# Changing a nanobody against an HPr domain-containing protein

The surface covered by the starting nanobody centred on a patch of strands bearing tyrosine, valine and methionine side chains. Around it lay loops with exposed backbone and charged residues, the end of a helix, and the tail of the chain. The target was an HPr domain-containing protein from Peribacillus, possibly a single domain of it.

Target sequence: MNQTISSKLTFDKKLSMQQIMDLFEISKNYEGSIYFVCKNRVVEPERLSKLVSFMLTLEDCSDLKIMIEGPEVQAIMQKINECCAGSYVSEDKMDFVVHSNHKIKL

Starting binder sequence: QVQLQESGGGLVQPGGSLRLSCAASGDISNIRRMGWYRQAPGHQRELVAVKLRGGNTIYTESVKGRFTISRDNARKMVYLQMNSLKPEDTAVYYCNAYKRLSSSGGGDAEDYWGQGTQVTVSS

Predicted starting complex, target first:
Amino acid sequence: MNQTISSKLTFDKKLSMQQIMDLFEISKNYEGSIYFVCKNRVVEPERLSKLVSFMLTLEDCSDLKIMIEGPEVQAIMQKINECCAGSYVSEDKMDFVVHSNHKIKL
Amino acid sequence: QVQLQESGGGLVQPGGSLRLSCAASGDISNIRRMGWYRQAPGHQRELVAVKLRGGNTIYTESVKGRFTISRDNARKMVYLQMNSLKPEDTAVYYCNAYKRLSSSGGGDAEDYWGQGTQVTVSS
């Protein structure tokens, strides 16, 4: 089942390196796609060097939009939320969509 | 390998419109997103618009409402309709594709870039 979820986390602390590594592992092992979006920047957290650079320079953006496309998106979002626990102060769930009859590919 | 070819750039007056095209060829399987970045002299390359495999789009704030990304799967084309162009939109526009090299998790991934097409907005 192809699903989409997005959520916005508002951070008040930088993530530790261990948290960043855990995000990378979640992303690398997921068969779908995860995107982190802040202002004019997007990164796929499955790309470790780019993820580290993105998270270390997030100082100007307290809000991080997380977009997940694929199977079991709610479970993946929950893993991300648990990984970032203690570093964010609020979560605004934005969208949850199931794409059963919509075929979108390039 | 994925090959990307842009077209449609040019010189236009402020308030005008242009439509950029990007043709994708080669091994286009497992493309997870495709879109447009731009780079003005002395600036870093920045996101303009991307279309995700799942159908969602991401636009940089300065182009929302003015630019529209679309695709034609039959022709393997991605388009950027640029309306209400401003001098600050002047840049080289690059087509980009992000591809996972494996359909399962844990594989390598690559960005592919076109050669770029110049857009100049000047009176």

Every structure and outcome here came from computation, not from an assay. Residues are numbered sequentially along each chain, without an antibody numbering scheme.

At the start, binder Arg32 in CDR1 and Arg100 in CDR3 hydrogen-bonded to the backbone around target Glu31 and Gly32, while CDR2 lay across the strands. A script chose the changes, and each trial was built on the current lead, the best design up to that point.

## Trial 1

When introduced together into the binder, Arg33 to Ile, Tyr98 to Asp and Arg100 to Lys severely impaired predicted binding. The starting design remained the lead.

Binder Arg33 and Arg100 had formed salt bridges with target Glu44 and Glu46, respectively, and binder Tyr98 had hydrogen-bonded to that same Glu46. The variant could not be placed reliably on the target. Removing a positive charge and adding a negative one beside these glutamates was plausibly unfavorable, but no single change could be blamed.

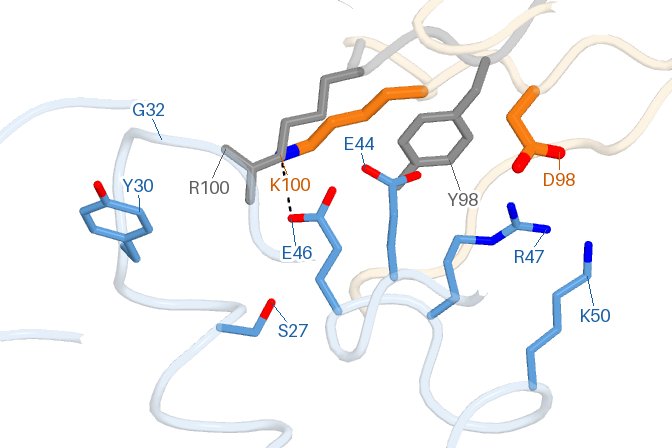
Binder Arg100 to Lys and Tyr98 to Asp, with old side chains in gray, new ones in orange, and target residues including Glu44, Glu46 and Arg47 in blue. Throughout, dashed lines are the polar contacts of just the one model drawn; a bond that most other predictions lack is treated as absent in the text.

## Trial 2

Leu52 to Phe versus the current lead: the predicted advantage went to the variant, which became the lead.

In CDR2, Leu52 had rested against target Tyr35, Met67 and Glu69. Phenylalanine kept the first two and reached target Val42 in place of the glutamate. An aromatic ring probably suited this largely nonpolar patch better, even though binder Leu47 lost contact with target Asn40, and binder Ile58 with target Met67.

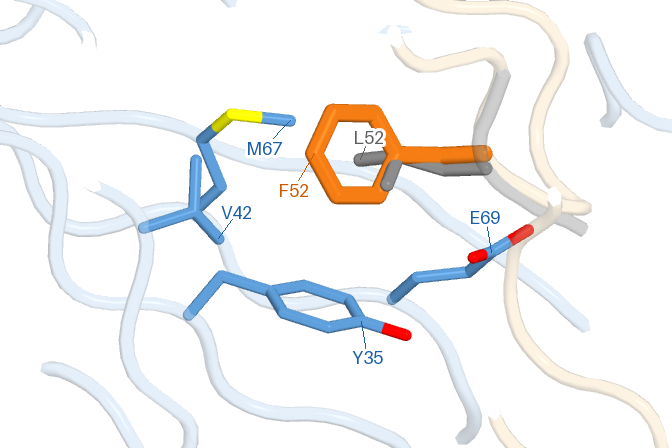
Binder Leu52 to Phe beside target Tyr35, Val42, Met67 and Glu69.

## Trial 3

The computed binding verdict for Arg53 to His: worsened. The change was dropped.

This CDR2 arginine had only grazed target Glu69, Ile104 and Leu106, and histidine was similarly peripheral, near target Glu69 and Lys103. Such faint contacts explained little. Arginine may have supplied a longer-range attraction to the glutamate that a mostly neutral histidine could not.

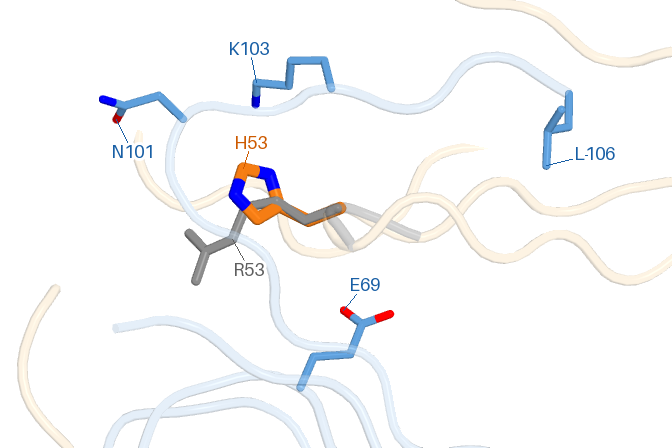
Binder Arg53 to His with target Glu69, Lys103 and Leu106.

## Trial 4

The form carrying Asn30 to Val, Arg53 to Trp and Ala109 to Val was predicted to perform far worse than the current lead, and was discarded.

Binder position 30, in CDR1, made no lasting contact in either form. Binder Trp53 settled against target Ile104, and Val109 in CDR3 against target Arg47, where the old residues had made only glancing contact. The added packing did not explain the decline. Losing the charge at binder position 53 may have contributed.

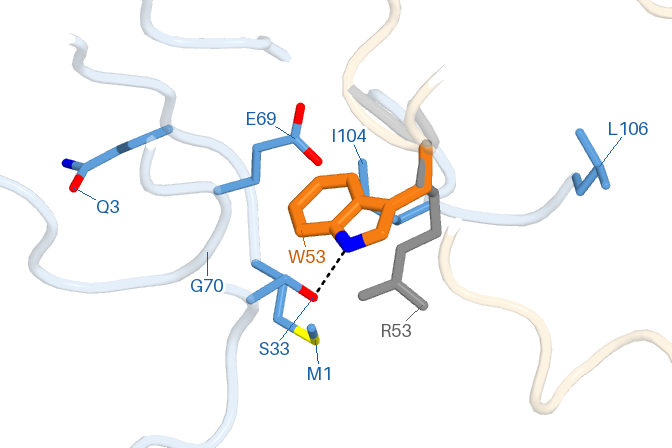
Binder Arg53 to Trp among target residues including Glu69, Ile104 and Leu106.

## Trial 5

Introducing Asp108 to Ser had no appreciable effect on predicted binding, so the lead kept its aspartate.

Asp108, in CDR3, had just brushed target Lys28, and serine found no regular partner. Despite the opposite charges, the original pairing apparently contributed little.

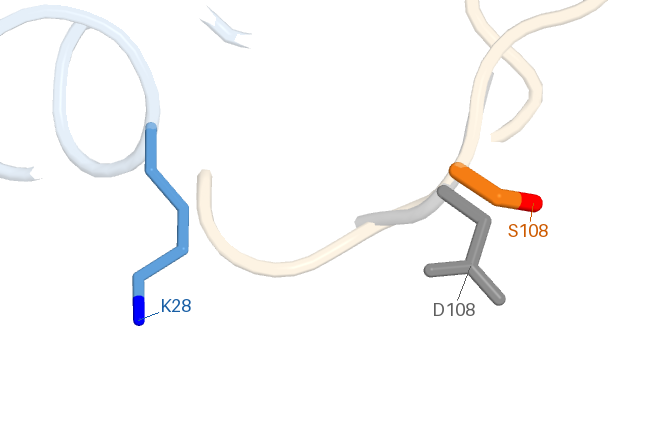
Binder Asp108 to Ser near target Lys28.

## Trial 6

Ser104 to Val with Asp108 to His, versus the current lead: a tie in modelled binding. Neither change was kept.

Both CDR3 residues had sat at the fringe of the interface, binder Ser104 near target Glu31 and binder Asp108 near target Lys28. Neither replacement engaged the target consistently, suggesting that little depended on these side chains.

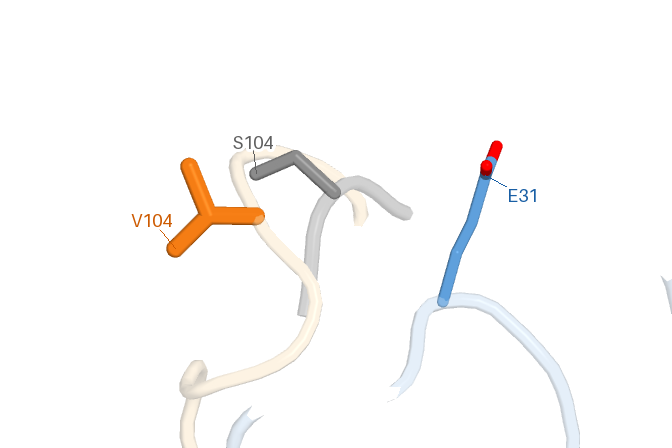
Binder Ser104 to Val near target Glu31.

## Trial 7

For Gly54 to Lys with Asp108 to Thr, the predicted binding verdict was much worsened. The lead stood.

Gly54 in CDR2 had hydrogen-bonded through its backbone to target Glu69, while binder Asp108 had been marginal. The variant gave no trustworthy bound arrangement. Since position 108 had tolerated other replacements, lysine was the likelier cause, though it was not tested alone. A nearby target glutamate was no guarantee that adding a positive charge would help.

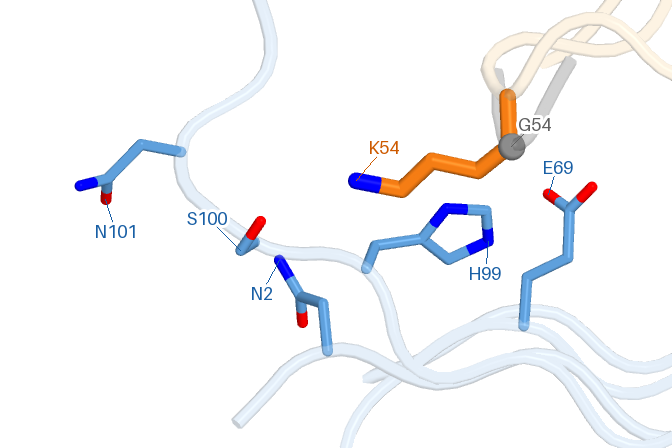
Binder Gly54 to Lys with target Asn2, Glu69 and His99.

## Trial 8

Against the target, the Gly106 to Tyr form was predicted to perform on a par with the current lead. It was not carried forward.

Gly106 in CDR3 had shared a main-chain hydrogen bond with target Lys28. Tyrosine instead lay along target Asn29, Tyr30 and Glu31. Binder Leu47 regained target Asn40, while binder Arg100 lost its bond to the backbone of target Glu31. New packing seemed roughly to offset lost hydrogen bonding.

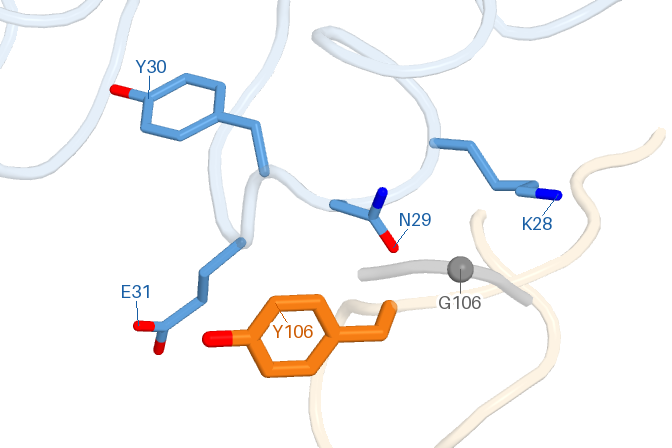
Binder Gly106 to Tyr beside target Lys28 through Glu31, with the old binder overlaid on the new pose.

## Trial 9

When introduced together, Phe52 to Leu and Gly106 to Ser greatly impaired modelled binding, and both were dropped.

Binder Leu52 again contacted target Glu69 rather than Val42. Binder Ser106 lost the bond to target Lys28 without the packing that tyrosine had offered. Gains elsewhere, including a bond from binder Arg100 to the backbone of target Lys28, did not compensate. Reversing trial 2 probably explained part of the loss, and serine may have deepened it.

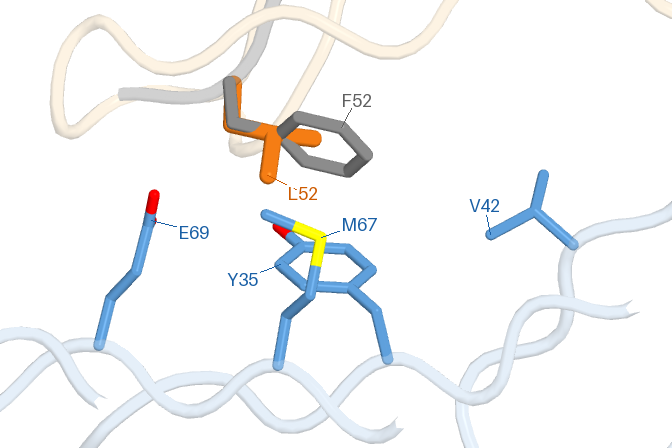
Binder Phe52 to Leu beside target Tyr35, Val42, Met67 and Glu69.

## Trial 10

Arg53 to Val versus the current lead: the predicted advantage stayed with the lead.

Valine made nonpolar contact with target Ile104, and binder Leu47 again met target Asn40, so the contacts alone did not account for the loss. Like histidine and tryptophan, however, valine removed a positive charge near target Glu69, consistent with an electrostatic role for the arginine.

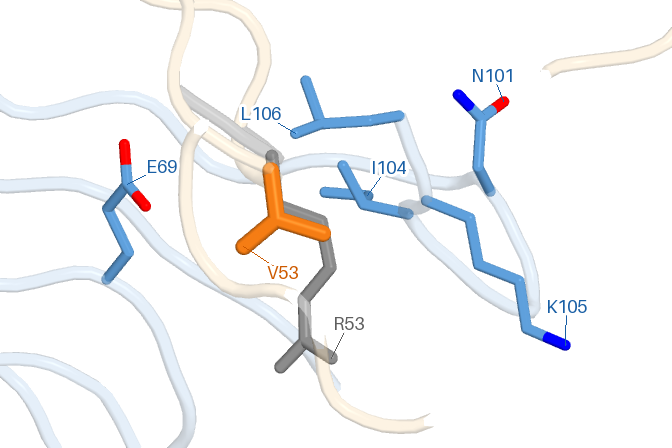
Binder Arg53 to Val with target Glu69, Ile104 and Leu106.

## Trial 11

The computed binding verdict for Arg100 to Val: sharply worsened. Arginine was retained.

From CDR3, Arg100 had hydrogen-bonded to the backbone of target Tyr30, Glu31 and Gly32 and formed a salt bridge with target Glu46. With valine, no dependable complex emerged. This single change pointed to Arg100 as an anchor: its long, charged side chain can serve backbone carbonyls and a carboxylate at once, whereas valine can serve neither.

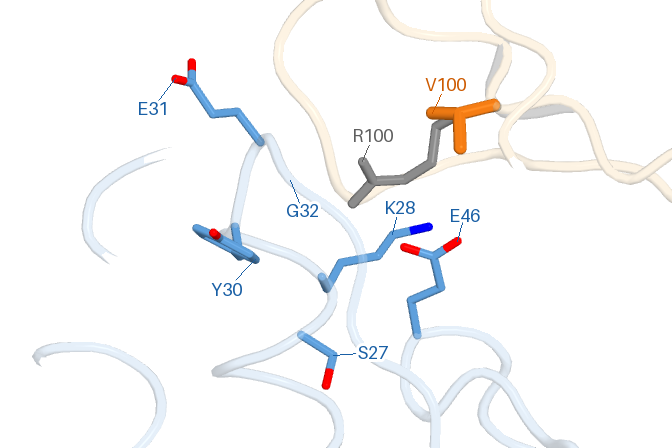
Binder Arg100 to Val with target Tyr30, Glu31, Gly32 and Glu46, the variant overlaid on the earlier pose.

## Trial 12

The form with Ile28 to Thr and Gly54 to Tyr performed better than the current lead in the prediction, and replaced it.

Binder Gly54 had offered only its backbone bond to target Glu69. Tyrosine nestled against target Asn2, Glu69, His99 and Lys103, hydrogen-bonding to Asn2 and, through its own backbone, to Lys103. A broad ring with a polar tip seemed well suited to this polar rim. In CDR1, Thr28 only skimmed target Leu106, where isoleucine had made no stable contact. Tyrosine was thus the likelier contributor, although the changes were not separated.

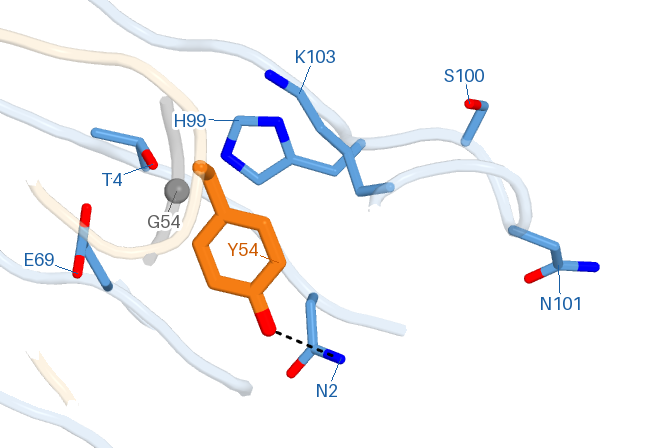
Binder Gly54 to Tyr among target Asn2, Glu69, His99 and Lys103.

## Trial 13

Introducing Arg32 to Lys, Phe52 to Leu and Tyr98 to Lys strongly impaired predicted binding. The lead was unchanged.

Binder Arg32 had bonded to target Ser33 and the backbone of target Glu31 and Gly32. Binder Phe52 had covered the strand patch, and binder Tyr98 had leaned on target Glu44 and Arg47. The variant's placement was too uncertain to yield contacts. Lysine lacks both arginine's branched hydrogen-bonding group and tyrosine's flat face, so any of the changes could have contributed.

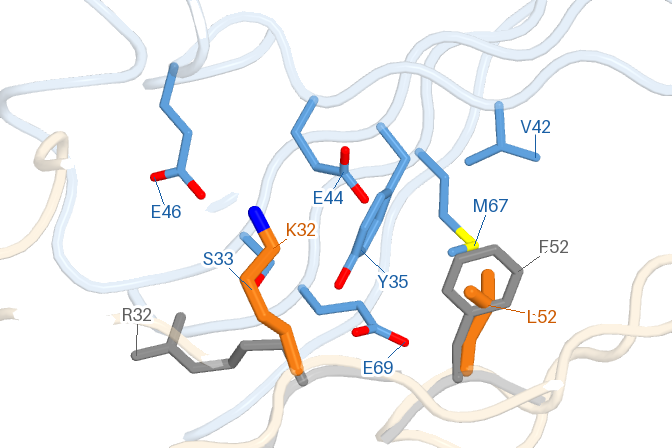
Binder Arg32 to Lys and Phe52 to Leu with target Ser33, Tyr35, Val42 and Met67, the variant overlaid on the earlier pose.

## Trial 14

Thr28 to Tyr, Tyr54 to Glu and Gly105 to Met versus the current lead: a large predicted advantage to the lead, which was kept.

Binder Glu54 retained only contact with target Glu69, bringing like charges together. Binder Tyr28 had no steady partner, while Met105 in CDR3 gained packing along target Asn29 through Glu31. Binder Arg32 also lost its bonds to the backbone of target Glu31 and Gly32, and binder Ile31 left target Leu106. Exchanging the ring for an acid was a plausible cause, but was not isolated.

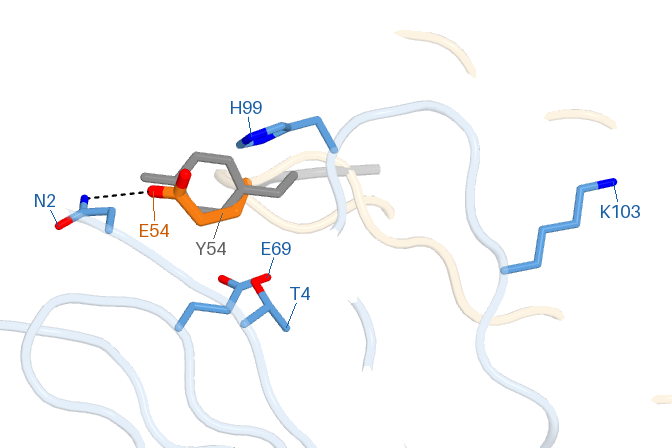
Binder Tyr54 to Glu with target Asn2, Glu69, His99 and Lys103.

## Trial 15

For Arg32 to Tyr with Tyr54 to Gly, the modelled binding verdict was greatly worsened. Neither change survived.

Binder Tyr32 kept the main-chain bond to target Tyr35 but lost arginine's bonds to target Glu31, Gly32 and Ser33. Binder Gly54 fell back on its backbone bond to target Glu69, and binder Arg33 slipped off target Tyr35. Both changes removed side-chain interactions, and both probably mattered.

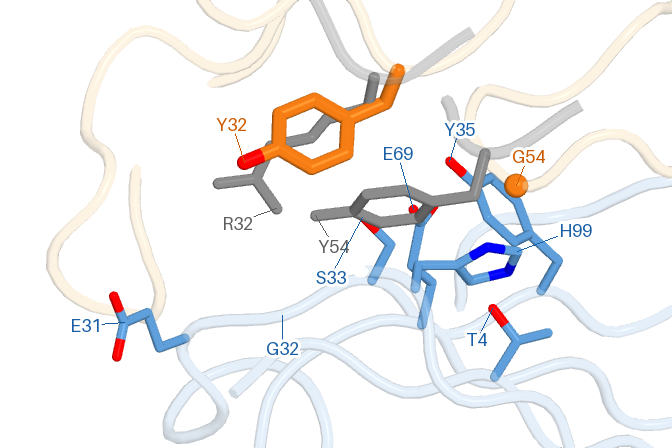
Binder Tyr54 to Gly and Arg32 to Tyr with target Glu31, Gly32, Ser33, Tyr35, Glu69 and His99.

## Trial 16

The form carrying Gly55 to Leu, Ser104 to Arg and Gly105 to Thr was predicted to perform better than the current lead. All three changes were carried forward.

Gly55 in CDR2 had scarcely reached target Lys103. Leucine fitted against target Thr4, Tyr35, Met67, Ile68 and Glu69, and the backbone of binder residues 53 to 55 now hydrogen-bonded to that glutamate. Nearby, binder Ile58 replaced binder Asn56 against target Met67, and binder Phe52 lost target Val42.

In CDR3, Thr105 firmed up contact with target Asn29 and Glu31, while Arg104 found no lasting partner. Leucine filling space over the strands was the most persuasive explanation, though its share could not be established.

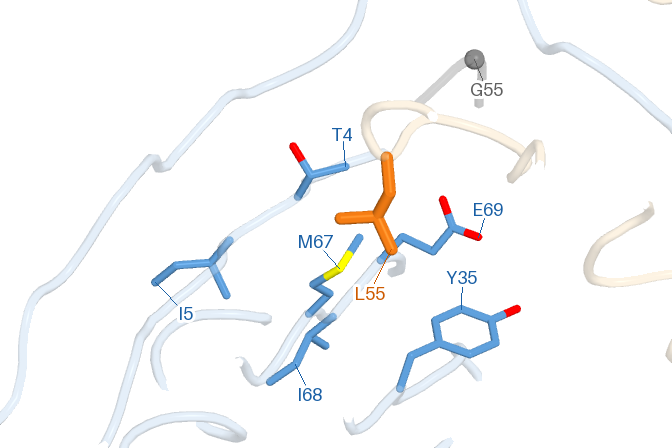
Binder Gly55 to Leu with target Thr4, Tyr35, Met67, Ile68 and Glu69, the old binder overlaid on the new pose.

## The resulting design

The best design overall came from trial 16 and was predicted to bind far better than the start. It carried Ile28 to Thr, Leu52 to Phe, Gly54 to Tyr, Gly55 to Leu, Ser104 to Arg and Gly105 to Thr.

Final binder sequence: QVQLQESGGGLVQPGGSLRLSCAASGDTSNIRRMGWYRQAPGHQRELVAVKFRYLNTIYTESVKGRFTISRDNARKMVYLQMNSLKPEDTAVYYCNAYKRLSSRTGGDAEDYWGQGTQVTVSS

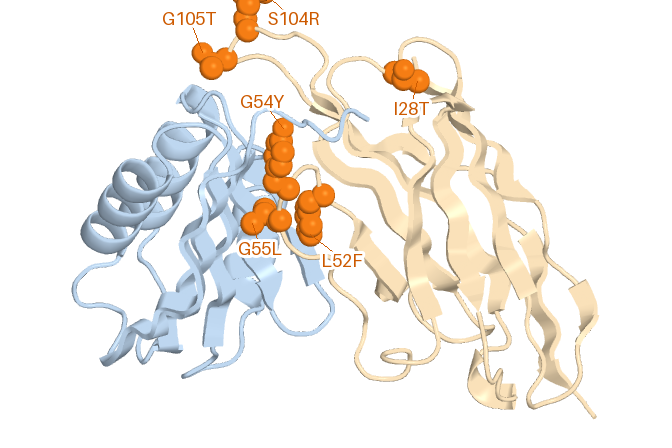
The whole final complex, with the target in pale blue, the binder in pale orange, and side chains differing from the start as orange spheres.

## What this target wants from a binder

The predictions favored fuller coverage of the target's strands by CDR2. Phenylalanine at binder position 52, over target Tyr35 and Met67, was the only gain shown in isolation. A polar aromatic at binder position 54 and a nonpolar leucine at 55 were favored in combination with other changes, with the loop's backbone bonding to target Glu69.

They also favored keeping the polar anchors. Binder Arg100 had the clearest support, linking the target's loop backbone to its Glu46. Evidence for binder Arg32, Arg33 and Tyr98 came from contacts and combined changes. Binder Arg53 was preferred over every replacement tried, despite its sparse contacts.

Binder positions 104 and 108 appeared tolerant, and 106 accepted tyrosine without benefit. The predictions argued against trading the interface arginines for nonpolar packing or returning to leucine at 52 and, less directly, against lysine or glutamate at 54.